Tuning a nanobody against a bacterial deaminase

The target was a bacterial 2-iminobutanoate/2-iminopropanoate deaminase, an enzyme that hydrolyses reactive intermediates of amino acid metabolism.

Target sequence: MAQSRDIERIQVTTAPSAVAPYAHAVRAGDFYFITGQMPIDPQTNEYVTGDAAAQTARVLENLKIVLASCNLTLSDVVSARVFLTDMRDFEAVNNVYQSYFASALPARTCVAVTGLAGGADVEIDLIAYSPGAY

The binder was a nanobody of 118 residues, numbered here sequentially rather than by an antibody scheme.

Starting sequence: QVQLVESGGGLVQAGGSLRLSCAASRSVFRILSMGWYRQAPGKQRELVADIASDGITIYADSVKGRFTIARDNAKNTAYLQMNSLKPEDTAVYYCNAIIIDDDAQQLWGQGTQVTVSS

Modelled complex:
Amino acid sequence: MAQSRDIERIQVTTAPSAVAPYAHAVRAGDFYFITGQMPIDPQTNEYVTGDAAAQTARVLENLKIVLASCNLTLSDVVSARVFLTDMRDFEAVNNVYQSYFASALPARTCVAVTGLAGGADVEIDLIAYSPGAY
Amino acid sequence: QVQLVESGGGLVQAGGSLRLSCAASRSVFRILSMGWYRQAPGKQRELVADIASDGITIYADSVKGRFTIARDNAKNTAYLQMNSLKPEDTAVYYCNAIIIDDDAQQLWGQGTQVTVSS
């Protein structure tokens, strides 16, 4: 029963390169824990310029890359955590976020933090669920 | 109400090419991304290609180097050029657009069958 541990650590070569020691996703049973994404251009590995709305769109596009490598989409997401450096960006971020999740809203926590890596203003991590996806 | 109008699918032999097209039915305030997902019978829907408003493209590993996505913002249209097609590419291809138009919206096309014979 060694296979019953059922943990898979996933690196995604088409997503932005790791800026710290982490896997892009970890699958534990039917759940996928998706690493927090930053507003980084996956081709240049540079942080994008722009306001919180532009950064949120880039973050969510990067999350789509990681989910796709797991054969998942945003509609498989059950939990999202949104990290901001300034809560004045709350409405701008939510407008973009709502477009991406639309009719499949996950559970959510949104908080302000003192800072994010690389001076980013937005970071988002996810938990996805796919029963029997093995 | 905004709809996505899809065209370009069909039957093709392995090694052949097809070009898919997807247009918004009218102008919208902003298109955040346009792209295609595909679903083969008995399989989960998977991302094929995506192009964001910042011009950054995403491709599934299985299509990289064979498929090219582009958008024409003046026409609110995306194109997927599919070259060197393989039987494994057989699926229904769904256009997806993420937009802001008064309200935030995510739109899906009705789907376009692509069949690649060996």

The site on the target included a helical stretch bearing Arg58, Glu61, Lys64, Ile65 and Ala68, another running from Asn95 to Tyr100, and nearby loop residues such as Gln43 and Thr73. The nanobody met it with all three CDR loops and part of its framework. Every structure and effect described here came from computer prediction, and none was measured. Each round was compared with the parent sequence, meaning the best design up to that point.

Round 1 tested D50Y in CDR2. The binder's Asp50 formed a salt bridge with the target's Lys64, while lying close to the like charge of Glu61. Predicted affinity decreased sharply, and the mutation was discarded. The variant had no reliable pose to inspect, but tyrosine is bulky and uncharged, so the salt bridge may have been worth more than relief from the neighbouring repulsion.

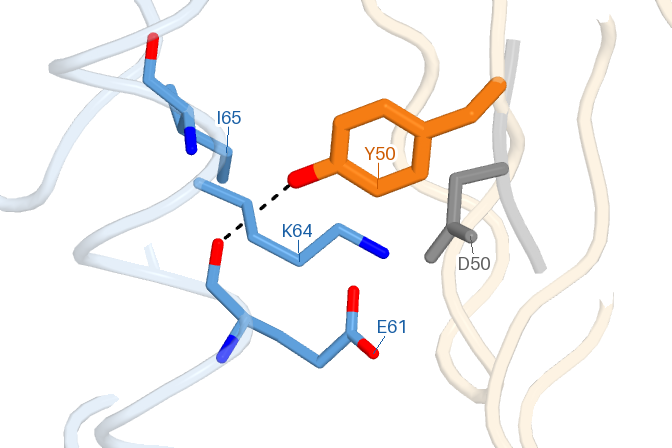
D50Y near the target's Glu61, Lys64 and Ile65, with the old side chain in gray, the new one in orange and target residues in blue. Only one of the repeated predictions is pictured each time, with dashes for its possible hydrogen bonds; the text counts only contacts that most of the models share.

Round 2 made the CDR3 mutation I98F, where isoleucine had rested against the target's Ser99 and Tyr100. The variant performed on a par with the parent sequence in silico and was not kept. Phe98 retained Tyr100 and reached Lys64 and Leu74 in place of Ser99, while a few contacts appeared elsewhere. There seemed to be room for a ring, but no advantage in having one.

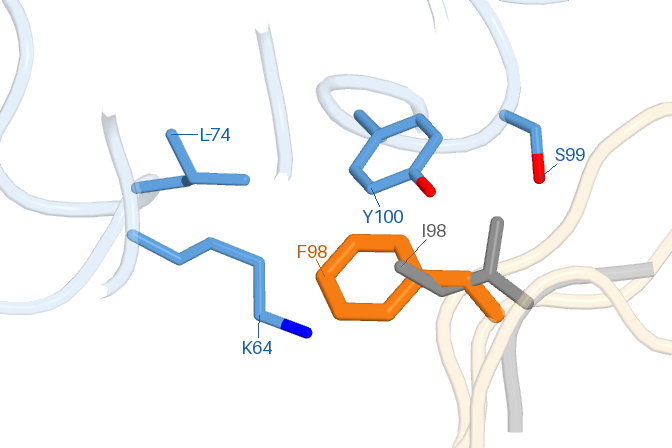
I98F with the target's Lys64, Leu74, Ser99 and Tyr100.

In round 3, Q106Y replaced a CDR3 glutamine that hydrogen-bonded to the target backbone at Ser99 and Tyr100. Predicted affinity was essentially unchanged, so glutamine stayed. Tyr106 gave up those bonds and leaned on the target's Leu74. That packing, together with small gains elsewhere, may have offset the loss.

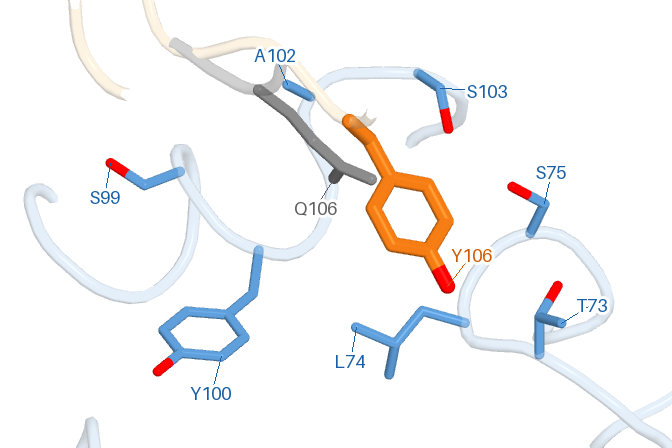
Q106Y among target residues including Leu74, Ser99 and Tyr100.

Round 4 combined S33N in CDR1 with Q105R in CDR3. The binder's Ser33 had a hydrogen bond to the target's Glu61, whereas Gln105 only grazed the target's Ser99. The pair underperformed badly in silico and was dropped. No dependable complex was predicted. Asparagine might have crowded Glu61, or the added positive charge might have been unwelcome, but the two effects could not be separated.

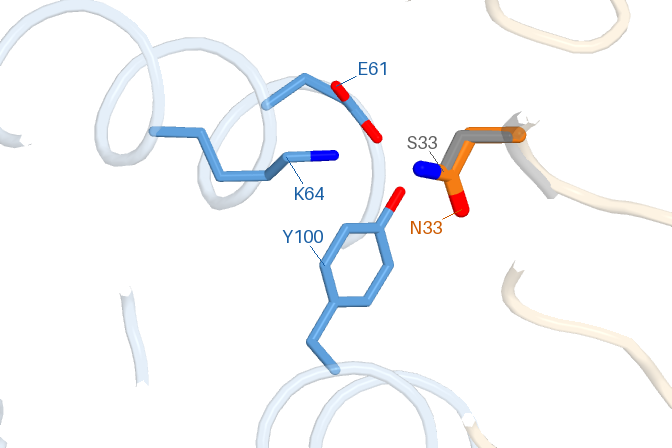
S33N near the target's Glu61, Lys64 and Tyr100, with the two binders superimposed.

Round 5 introduced A52V at a CDR2 alanine that sat against the target's Glu61. A large decrease in predicted affinity followed, and alanine was retained. The variant could not be placed with confidence. Valine adds two methyl groups close to the backbone, which may be more than this spot against the helix could hold.

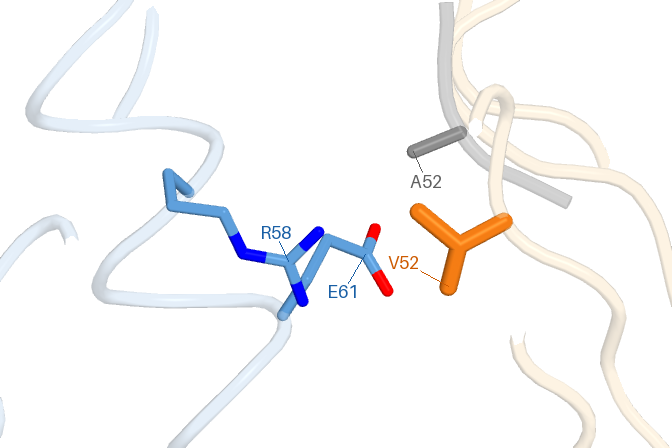
A52V beside the target's Arg58 and Glu61.

Round 6 tried I100L in CDR3, where isoleucine made only glancing contact with the target's Asn95 and Ser99. The variant outperformed the parent sequence in silico and took its place. Leu100 packed against Asn95 and Val96. Elsewhere, the binder's Ser33 gained a hydrogen bond to Lys64, and Gln105 settled against Ser99. Leucine is the same size as isoleucine but branches farther from the backbone, which probably let it meet the helix more closely.

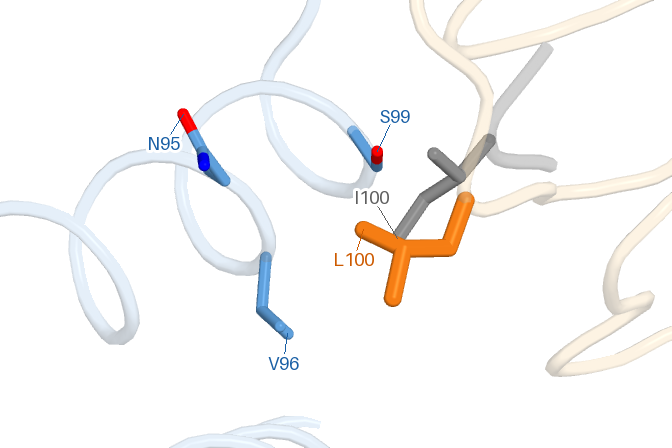
I100L with the target's Asn95, Val96 and Ser99.

Round 7 used D50K to reverse the charge of the aspartate that paired with the target's Lys64 and lay near Glu61. Predicted affinity decreased steeply, and the mutation was rejected. No trustworthy pose emerged. A lysine could in principle pair with Glu61, but it would also confront Lys64 with a like charge and a longer side chain, plausibly a poor exchange.

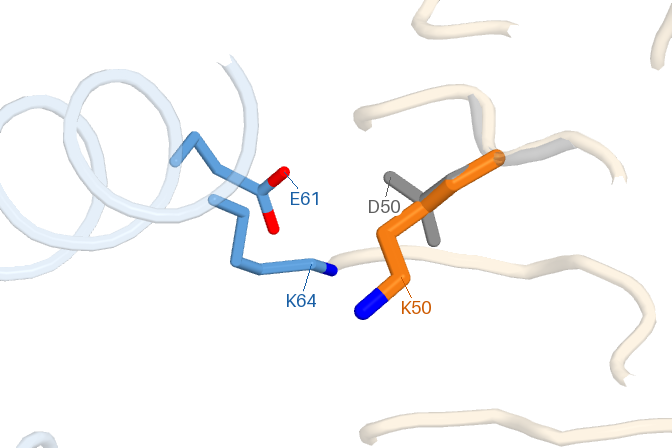
D50K near the target's Glu61 and Lys64, with the two binders superimposed.

The mutation in round 8 was Q106L. In the current parent sequence, Gln106 still bonded to the target backbone at Ser99 and Tyr100 and also touched Ala102. This variant underperformed by a wide margin in silico and was set aside, with no credible pose. Losing the hydrogen bonds could not be the whole explanation, since tyrosine had lost them harmlessly. Perhaps leucine offered neither a polar group nor the reach to find compensating packing.

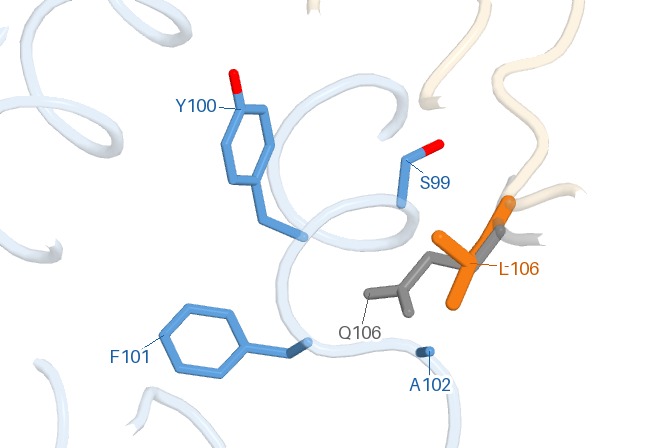
Q106L beside the target's Ser99, Tyr100, Phe101 and Ala102.

Round 9 examined D54N, at a CDR2 aspartate that formed a salt bridge with the target's Arg58. Predicted affinity decreased greatly, so aspartate remained. The nanobody adopted a different pose, with Asn54 just brushing the target's Ser75 and Asp76. Because asparagine nearly matches aspartate in shape, the result suggested that the negative charge helped hold the original arrangement.

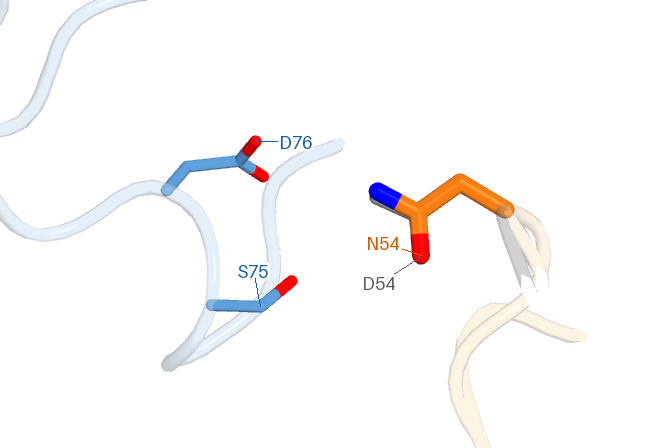
D54N near the target's Ser75 and Asp76, with the two binders superimposed.

Round 10 brought I58F to CDR2, where isoleucine lay against the target's Lys64 and Ile65. Predicted affinity increased, and the variant became the parent sequence, now carrying I58F and I100L. Phe58 packed on Ile65 and Ala68, and the framework residue Leu47 regained contact with Ala68. The broad ring probably covered this nonpolar patch of the helix better than isoleucine had.

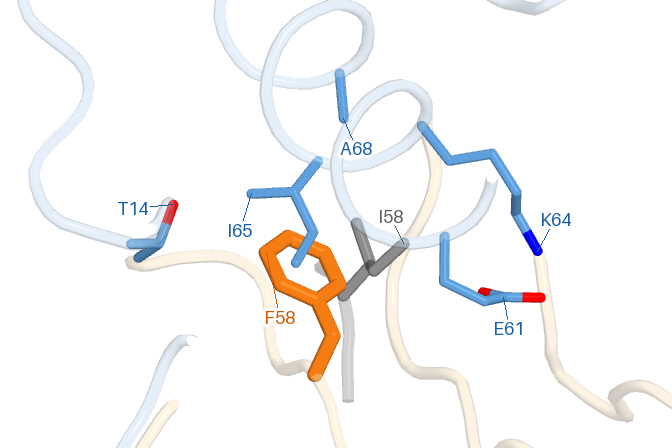
I58F with the target's Thr14, Glu61, Lys64, Ile65 and Ala68.

In round 11, D50H put histidine in place of the aspartate that bridged to the target's Lys64 beside Glu61. The variant heavily underperformed the parent sequence in silico and was not adopted. His50 hydrogen-bonded to Glu61 and packed against it, but the pose shifted. Although new contacts formed, including a salt bridge from the binder's Arg30 to the target's Asp51, packing on the target's Tyr100, Thr73 and Ala68 was lost from Leu32, Tyr37 and Leu47, respectively. As with tyrosine and lysine, a larger residue without a negative charge apparently could not maintain the fit.

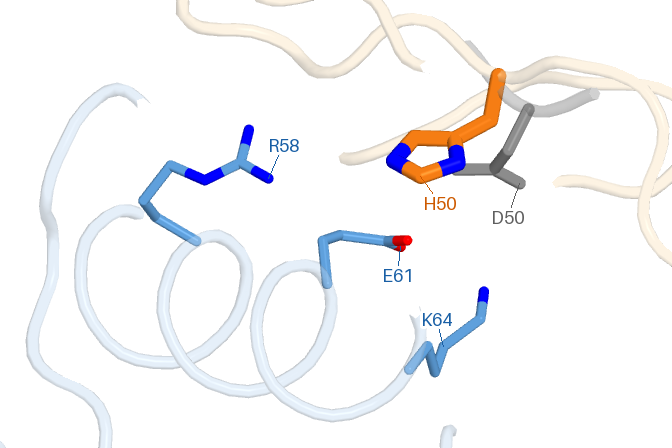
D50H with the target's Arg58, Glu61 and Lys64.

Round 12 paired D50Y with D54W, replacing the aspartates that formed salt bridges to the target's Lys64 and Arg58. The decrease in predicted affinity was severe, and neither mutation was kept. The prediction did not settle on a convincing complex. D50Y had already been very damaging alone, so this round said little about tryptophan itself.

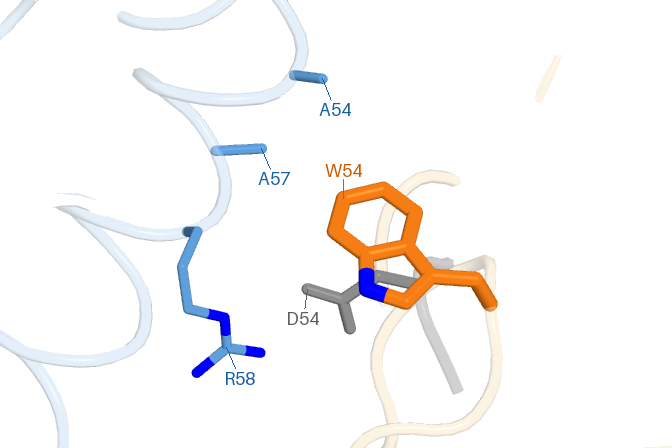
D54W near the target's Ala54, Ala57 and Arg58, with the two binders superimposed.

Round 13 tested A52E at the alanine resting on the target's Glu61. The variant underperformed in silico, and the parent sequence stood. The nanobody moved to another pose, in which Glu52 hydrogen-bonded to the target's Thr73 and Ser75. Like valine, glutamate was probably too large for the original position, and it would also have brought a negative charge up against Glu61.

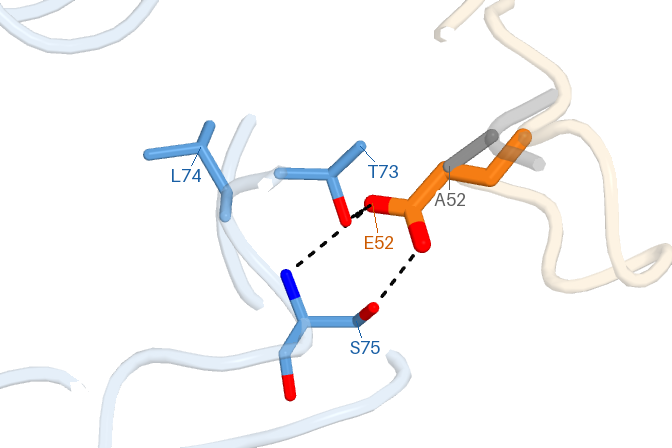
A52E near the target's Thr73, Leu74 and Ser75, with the two binders superimposed.

Round 14 joined L32M in CDR1 with I99V in CDR3. The binder's Leu32 packed against the target's Tyr100, and Ile99 made a backbone hydrogen bond to the target's Ser99. Predicted affinity decreased, and both mutations were left behind. Met32 and Val99 preserved those contacts, but Gln106 lost its bond to the Ser99 backbone. The contacts did not clearly explain the decrease, and neither mutation could be singled out.

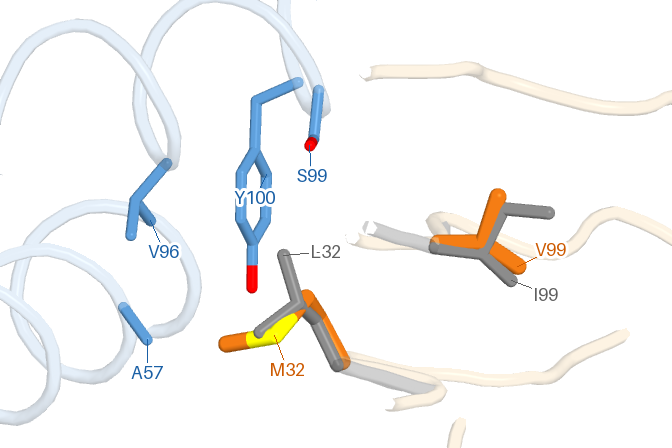
L32M and I99V with the target's Ala57, Val96, Ser99 and Tyr100.

In round 15, Q106N shortened the glutamine that bonded to the target backbone at Ser99 and Tyr100. The variant roughly matched the parent sequence in silico and was not carried forward. Asn106 kept only the bond to Tyr100, while the binder's Ile98 gained packing against Lys64. The bond to Ser99 thus appeared dispensable.

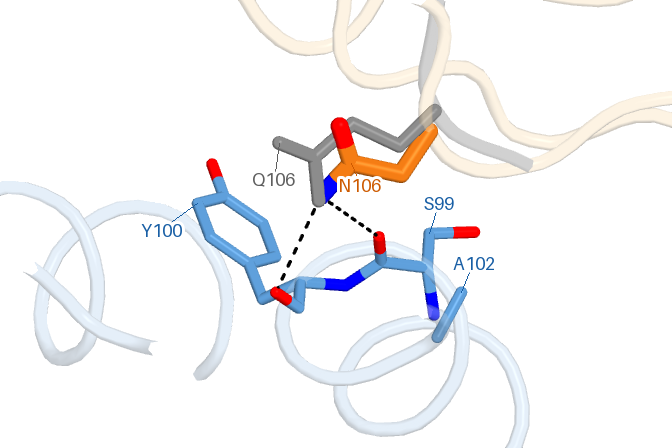
Q106N beside the target's Ser99, Tyr100 and Ala102.

Round 16 applied Q105L and Q106N together. Gln105 had packed against the target's Gln98 and Ser99, and Gln106 had its bonds to the backbone of Ser99 and Tyr100. This variant outperformed in silico and became the new parent sequence. Asn106 again bonded to Tyr100, while Leu105 only skimmed Ser99 and Ala102. Packing was gained between the binder's Gln44, Ile98 and Ala104 and the target's Asn71, Lys64 and Gln98, respectively. Since Q106N alone had been neutral, the gain pointed to Q105L, at least alongside Asn106. Leucine's own light contacts did not account for it, though it may have helped CDR3 settle.

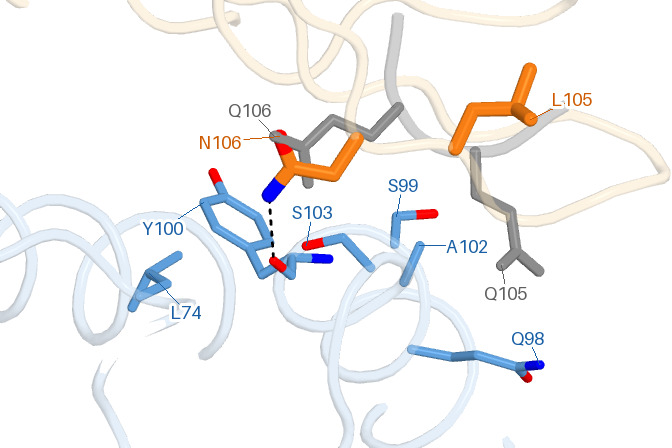
Q105L and Q106N among target residues including Gln98, Ser99, Tyr100 and Ala102.

Round 17 made the CDR2 mutation Y59N, at a tyrosine that scarcely reached the target's Thr14. Predicted affinity stayed about level, and the parent sequence was retained. Asn59 was just as marginal a contact, suggesting that this side chain contributed little to the interface.

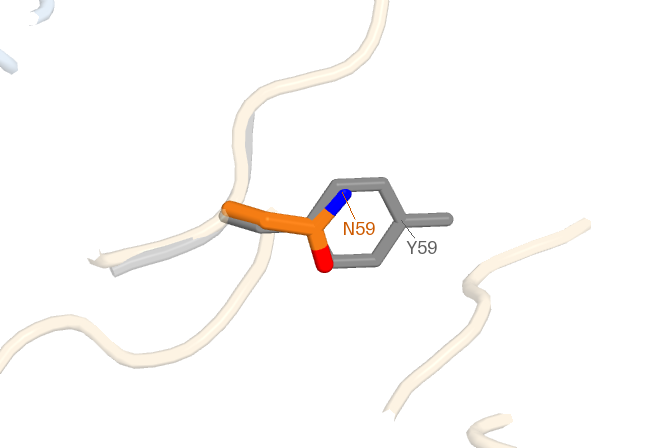
Y59N, with no target residue close enough to be drawn.

The best design overall came from round 16 and carried I58F, I100L, Q105L and Q106N. It far outperformed the starting sequence in silico, and its interface was predicted with confidence.

Final sequence: QVQLVESGGGLVQAGGSLRLSCAASRSVFRILSMGWYRQAPGKQRELVADIASDGITFYADSVKGRFTIARDNAKNTAYLQMNSLKPEDTAVYYCNAIILDDDALNLWGQGTQVTVSS

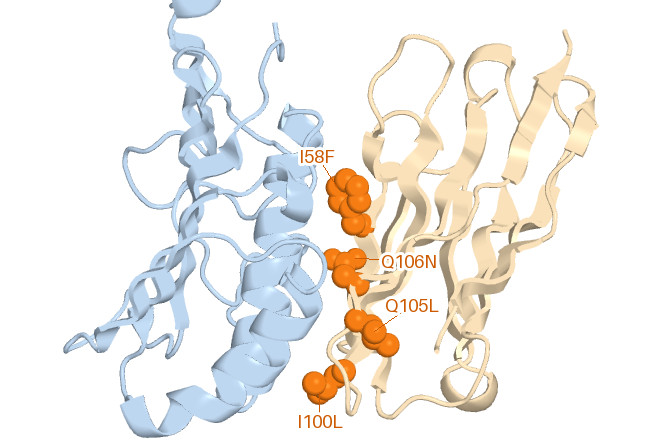
The final complex, with the target in pale blue, the binder in pale orange and the side chains that differ from the start as orange spheres.

Taken together, the predictions favored a binder that met the target's charged helix with Asp50 opposite Lys64 and Asp54 opposite Arg58, while keeping a small alanine at position 52 against Glu61. Ser33, which hydrogen-bonded to both Glu61 and Lys64 in the final model, completed this polar centre. Around it, they favored well-fitted nonpolar side chains: Phe58 on the target's Ile65, Leu100 against Asn95, and the retained Leu32 and Ile98 on Tyr100. Leucine was preferred at binder position 105 when paired with Asn106, which bonded to the target backbone. Position 106 also accepted glutamine or tyrosine, and phenylalanine at 98 or asparagine at 59 made little difference. The changes to avoid, according to the predictions, were removing either aspartate's charge, enlarging Ala52, placing leucine at 106, and the combinations S33N with Q105R and L32M with I99V.